A loop proline, immediately preceded by a lysine, is the most distinctive residue of this site on the G5 domain-containing protein from Finegoldia. The binder is an antibody Fv, with heavy (HC) and light (LC) chains each numbered sequentially. Every structure and binding outcome here comes from computation rather than experiment.

Target: MKKYGEDVAIVEENPKPTKIYDNNLRQGEQIVIKKGTPTIKKLYYEDINGQPTIKKEEIIEEGSPTVIRVGTKGIVNDLNVSKSDM

Starting design: VH: EVQLVESGGGLVQPGGSLRLSCATSGYLLLRGAIHWVRQAPGKGLEWVASIYYSDSKTNYNQRFKGRFTISLDKSKRTAYLQMNSLRAEDTAVYYCASNLNDYLDYWGQGTLVTVSS VL: DIQMTQSPSSLSASVGDRVTITCRASQSVEDDDLDLLHWYQQKPGKAPKVLISYAVILQSGVPSRFSGSGSGTDFTLTISSLQPEDFATYYCQHSLNDPLTFGQGTKVEIK

Co-folded model of the target and the binder:
């Protein structure tokens, strides 16, 4: 098969960040505990009717999301308010 | 490497028209969207419009009341901003920018549009 | 439309100072448990560049003295020890829905 006009591009796409919840961390605090890495893809595209069109994608390297630790520890301890205030 | 280069700015009289171009290189127009963002002298950033490569869906800041039209020529890897009925308050640096994520990853250097008599 | 209000509009500080800039959205900018709030730095005569994404994630190459915090409607950008190269204008921006809007900017000047 002859691939007229086919071009290849290397792209990096960041996975969406993910959160994990930690009740040992104060409510409202957010800490990045792992910096993500991009998914690296090879895009094969060709010109169809004057428009570049993606024909095929290959994953060269699977990326990983940035992980954010989110605090859930309450600061309202003198009110005993956990479930009753919901 | 992703690059965005604006062109087409210049001096124009009120009521006139200009078409700005955003030439792109790299994989950008295969994925994501092109945005126009402007900045009047001494002022903040104002989003103008966007166009998605995959389906050519356009979105506009209604503040411009349909005077501006964004378009995309996929074969030239170039987005355009057609500006009609220009007013003095449209004087600004116009940036094109792009997103592969939820934020504007890449920006051009901007092109100046001056609307004055 | 979601309005983004930054405070202060400008500030002057010495090298080494801790600087904080706040950004308040007129409604929550959270979608699918992510805050769609981003911070940009713009130096005079240059295009903006993204510093922080999703409220808290430093972009590659951004010095660790920069940090972001907040969620929902209230967000803060912090520079822990201001350096001469941090002289710039900073913008918050949401990407929840159209129109995308920026805060009015905060100009940081070195004393």

That proline, target P17, is surrounded by LC L34, Y54 and I57. The HC's first hypervariable loop lies across target V11, L43, Y45 and I54. Each round mutates the parent sequence, the best design so far, and is judged against it.

## Round 1: residues near the end of both chains

HC N101D + LC L96V is likely an improvement. HC 101 only grazes target N14 before and after, and LC 96 holds no lasting contact either way. The contacts explain neither the gain nor which mutation supplies it. Both enter the parent sequence.

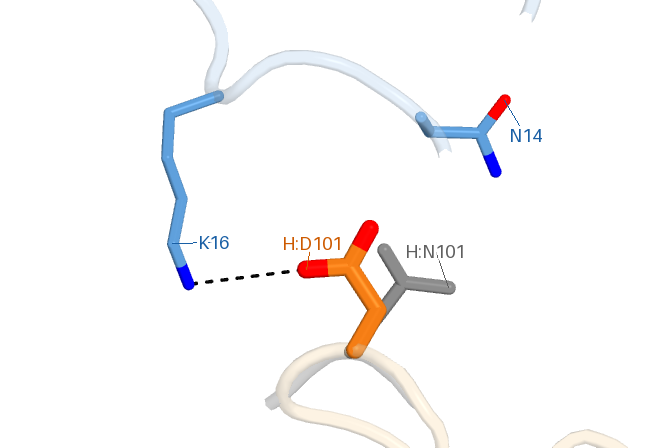
HC N101D with target N14 and K16; in the close-ups the old side chain is gray, the new one orange and the target blue. In every panel, a dashed line is a polar contact in that particular model; the text goes by what most predictions agree on, which may be fewer bonds.

## Round 2: HC 27 and LC 57

Our calculations indicate that HC Y27K + LC I57F strongly disfavors complex formation. In the parent, HC Y27 lies against target A9 and Y45, hydrogen-bonding to the latter, while LC I57 nestles among target P17, T66 and I68. The variant cannot be placed reliably, so a new charge on one patch and extra bulk on the other are only suspects.

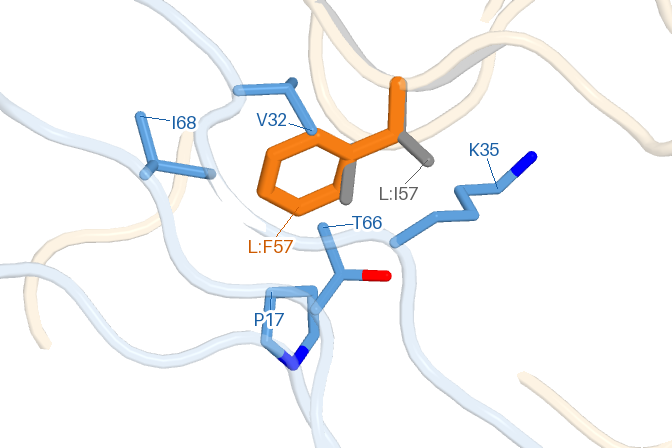
LC I57F, laid onto the parent's pose, with target P17, V32, K35, T66 and I68.

## Round 3: HC 100 and 101

The modelled interaction between the target and the HC L100F + D101Y variant suffers badly. F100 keeps the leucine's contact with target E13, and Y101 adds packing on target E13 and N14 and a hydrogen bond to the N14 backbone. But LC L34 leaves target K16, and LC L58 loses its backbone hydrogen bond to target K35. Two added rings may shift the whole Fv.

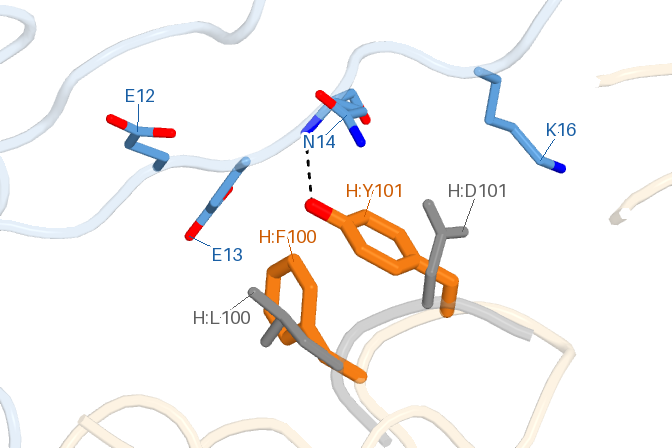
HC L100F + D101Y with target E12, E13, N14 and K16.

## Round 4: LC 54

Given LC Y54K, the model expects diminished binding. The tyrosine rests on target P17, whereas the lysine finds no stable partner. Target K16 also trades its salt bridge with HC D102 for one with LC D32. Aromatic rings stack well on proline, and losing that pairing is the likeliest cost.

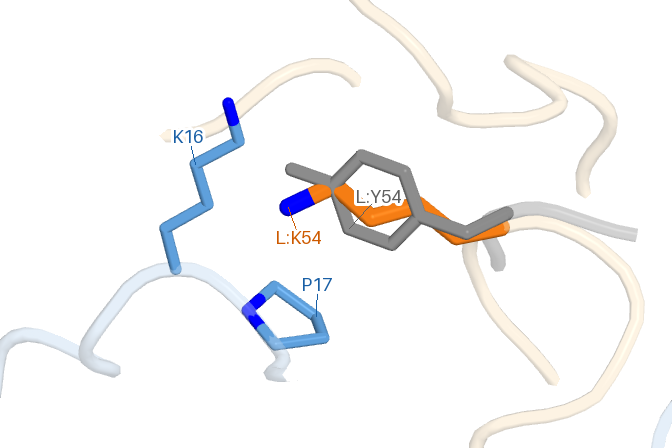
LC Y54K with target K16 and P17.

## Round 5: HC 31

The HC R31I mutant should bind about as well as the parent. The arginine forms salt bridges with target E13 and E57 and touches target L43, but sits close to the like charge of target K41. Isoleucine exchanges all this for packing on target V11. Repulsion and the cost of shedding water may offset what the bridges earn. The parent keeps R31.

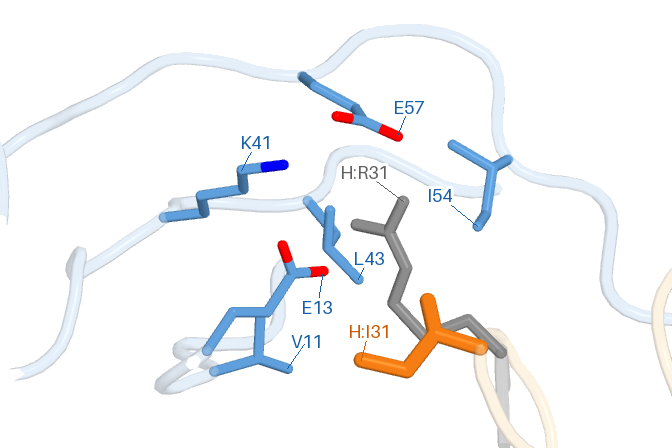
HC R31I with target V11, E13, K41, L43, I54 and E57.

## Round 6: HC 53 and LC 34

The predicted outcome of HC Y53M + LC L34Y is a greatly destabilized complex. HC M53 lacks the tyrosine's contact with target P52, while LC Y34 covers target K16 and P17 as the leucine does. The lost contact or an ill-fitting ring could be responsible, and this pair cannot separate them.

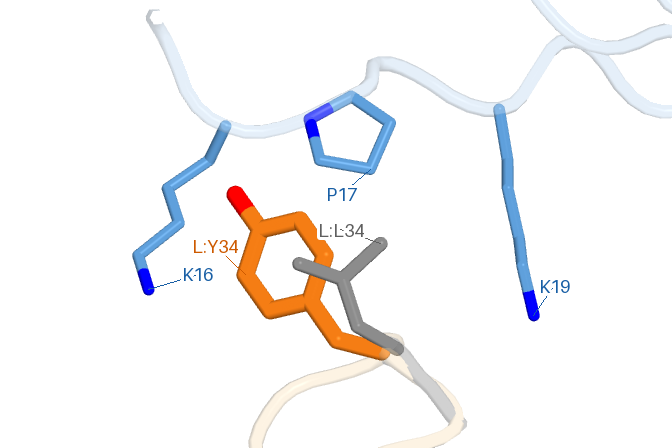
LC L34Y with target K16, P17 and K19.

## Round 7: HC 27 and LC 33

HC Y27L + LC D33E is likely a setback. HC L27 still meets target A9 and Y45, but has no hydroxyl to bond with Y45. LC E33 retains the backbone hydrogen bond to target K19 and drops the one to target Y21, perhaps because it is a carbon longer. Either loss could matter.

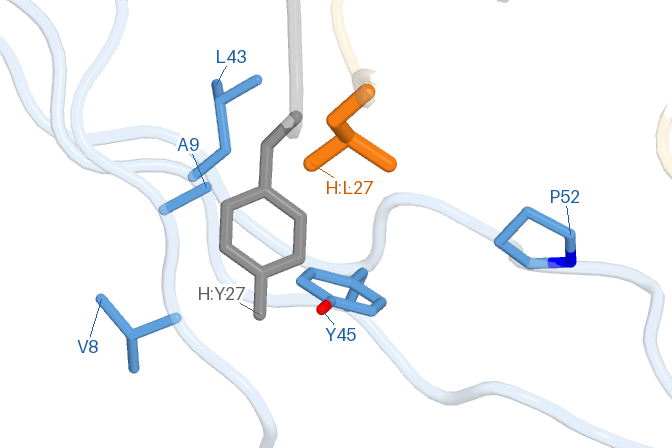
HC Y27L with target V8, A9, L43, Y45 and P52.

## Round 8: HC 31

Our calculations indicate that HC R31L is roughly neutral toward complex formation. Leucine gives up both salt bridges and settles against target V11, L43 and I54. Nonpolar packing seems a fair substitute for the arginine's mixed electrostatics, but no more, so the parent stands.

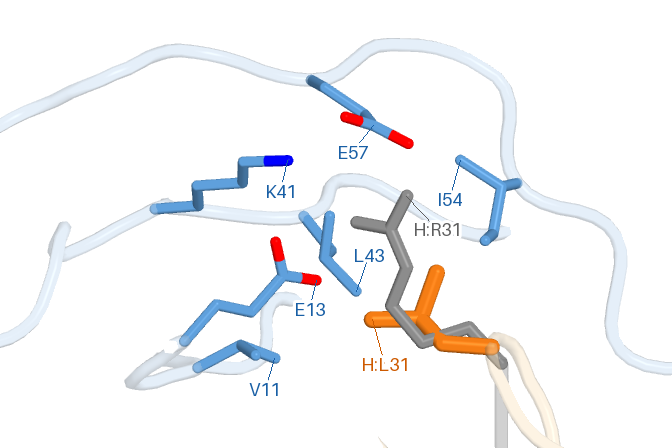
HC R31L with target V11, E13, K41, L43, I54 and E57.

## Round 9: HC 27 and LC 54

The predicted interaction between the target and the HC Y27D + LC Y54R variant suffers severely. Charges replace the rings lying on target A9, Y45 and P17, and no trustworthy pose emerges. This fits round 4 and suggests that these largely nonpolar surfaces dislike charge, though the blame cannot be divided.

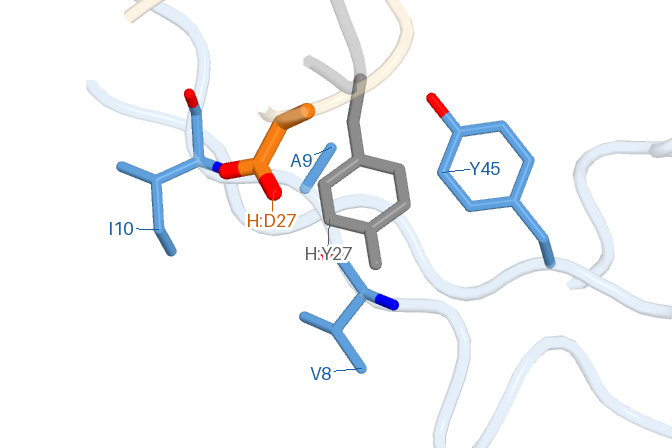
HC Y27D with target V8, A9, I10 and Y45.

## Round 10: HC 31

Given HC R31V, the model expects essentially unaltered binding. Valine forms no salt bridges and only brushes target V11, L43 and I54. If so little contact matches arginine, this position probably contributes little on balance. R31 stays.

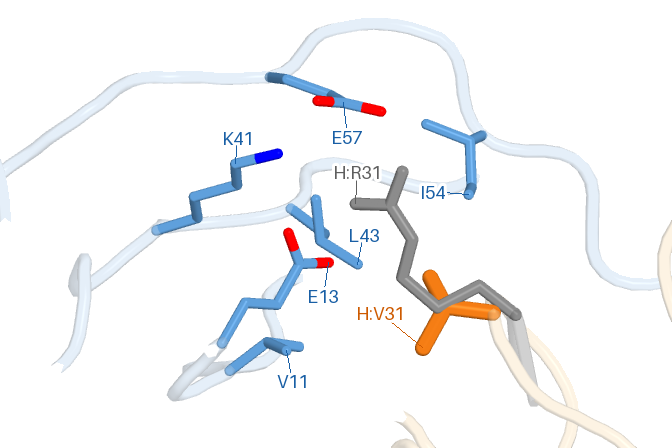
HC R31V with target V11, E13, K41, L43, I54 and E57.

## Round 11: LC 35

The LC D35F mutant should bind far less avidly than the parent. The aspartate's salt bridge to target K19 gives way to a ring against target G28 and Q30. LC D32 takes over the lysine, but LC G70 loses its backbone hydrogen bond to target Q30. A bulky nonpolar group appears to disturb this polar corner.

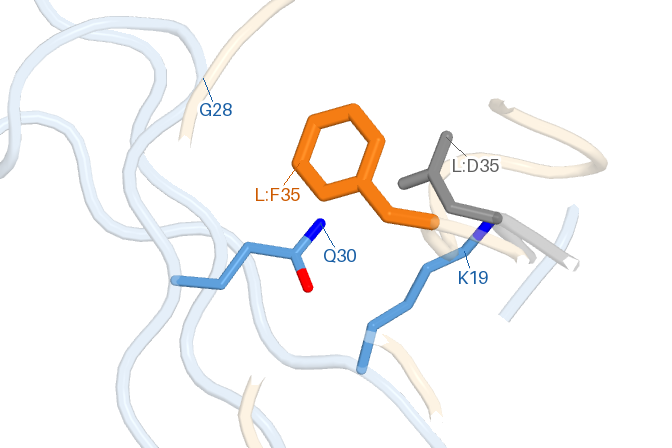
LC D35F with target K19, G28 and Q30.

## Round 12: LC 35 and 54

The computed outcome of LC D35S + Y54M is a less stable complex. S35 hydrogen-bonds to target Q30 instead of pairing with target K19. M54 fails to hold target P17, and LC I57 slips off target I68. As in round 4, the missing ring could account for the decline, although the serine may contribute.

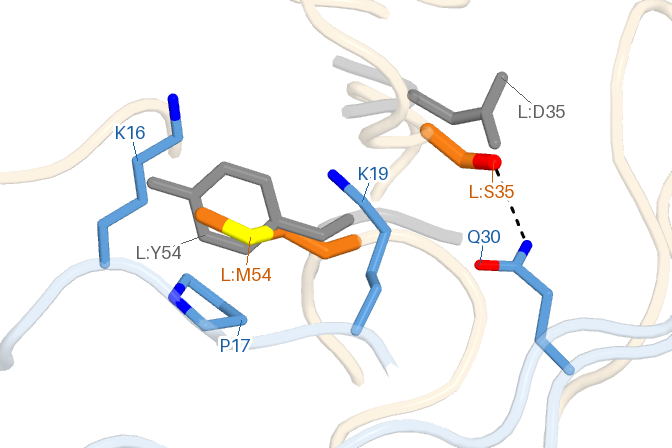
LC D35S + Y54M with target K16, P17, K19 and Q30.

## Round 13: LC 34 and 58

LC L34F + L58V is likely a major setback. F34 stays on target K16 and P17, but position 58 loses its backbone hydrogen bond to target K35, and LC I57 leaves target I68. A ring at 34 again accompanies a steep drop, though the branched valine might equally displace its own loop.

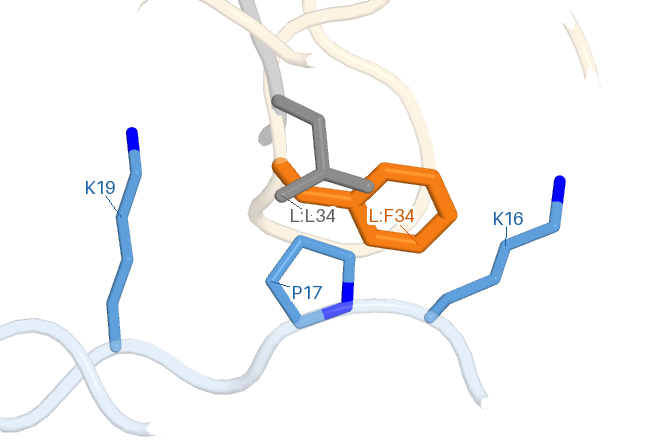
LC L34F with target K16, P17 and K19.

## Round 14: HC 53 and 102

Our calculations indicate that HC Y53I + D102T favors complex formation. The pair gives up packing on target P52 and the salt bridge to target K16, and neither new residue has a lasting contact. Meanwhile LC D35 gains a hydrogen bond to target Q30, and LC V56 reaches target V32. Both contacts also appear in round 7, so they hardly explain the gain. The two mutations join the parent. With HC Y53 apparently dispensable, suspicion in round 6 shifts toward LC L34Y.

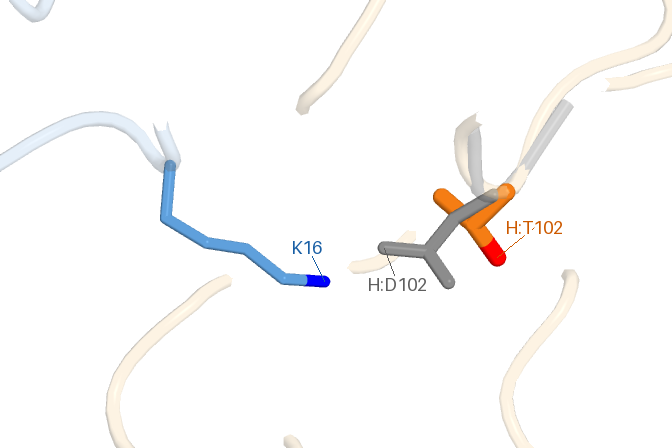
HC D102T with target K16.

## Round 15: HC 30 and LC 34

The modelled interaction between the target and the HC L30T + LC L34Q variant suffers heavily. HC L30 spans target L43, Y45, P52 and I54, whereas threonine reaches only L43 and I54. LC Q34 stays on target P17 and bonds to its backbone, but lets go of target K16. Both substitutions trade nonpolar coverage for polarity, plausibly a poor exchange.

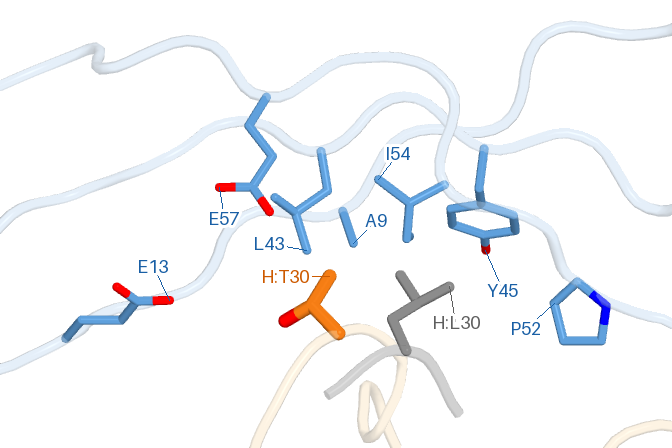
HC L30T with target L43, Y45, P52 and I54 among the surrounding residues.

## Round 16: HC 29

Given HC L29F, the model expects improved binding. The leucine has no persistent contact, but phenylalanine reaches target Y45 and P52, while HC R31 comes off target L43. The ring probably helps by extending the nonpolar patch beside HC L30. The mutation is kept.

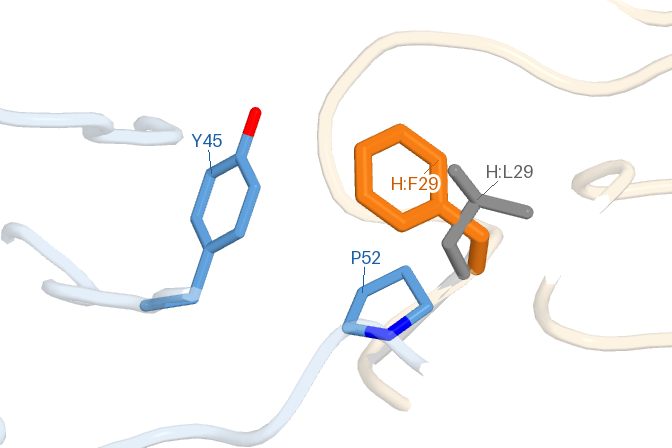
HC L29F with target Y45 and P52.

## What the target wants

The best design carries HC L29F + Y53I + N101D + D102T and LC L96V. It is predicted to bind far better than the starting design, with a confidently modelled interface.

Final design: VH: EVQLVESGGGLVQPGGSLRLSCATSGYLFLRGAIHWVRQAPGKGLEWVASIYISDSKTNYNQRFKGRFTISLDKSKRTAYLQMNSLRAEDTAVYYCASNLDTYLDYWGQGTLVTVSS VL: DIQMTQSPSSLSASVGDRVTITCRASQSVEDDDLDLLHWYQQKPGKAPKVLISYAVILQSGVPSRFSGSGSGTDFTLTISSLQPEDFATYYCQHSVNDPLTFGQGTKVEIK

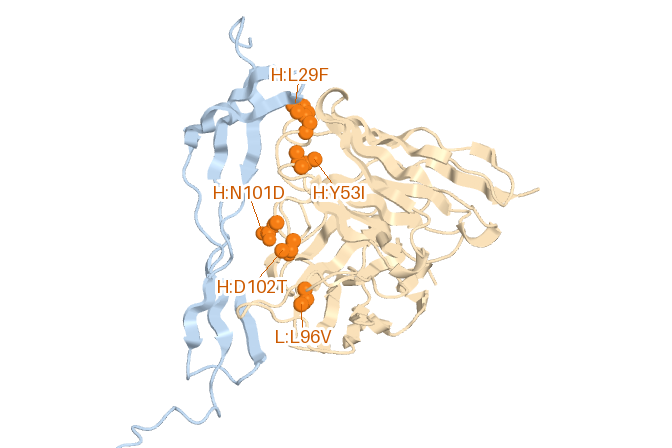
The final complex, with the target pale blue, the binder pale orange and side chains that differ from the start as orange spheres.

The predictions favor nonpolar coverage of two patches. Target L43, Y45, P52 and I54 suit phenylalanine at HC 29 and leucine at HC 30, with HC Y27 alongside, finally resting on target V11. Target P17 suits tyrosine at LC 54, flanked by LC L34 and I57. Around it, the models favor keeping the aspartates at LC 33 and 35, which hydrogen-bond to target Y21 and Q30, and the backbone bonds from LC L58 and G70 to target K35 and Q30.

Salt bridges appear less important: HC 31 accepts arginine, isoleucine, leucine or valine, and HC 102 need not be acidic. The clearest things to avoid are lysine at LC 54 and phenylalanine at LC 35, each tested alone. Paired mutations also argue, less firmly, against charge at HC 27, a small polar residue at HC 30, glutamine at LC 34, and rings at LC 34, LC 57 or HC 100 and 101.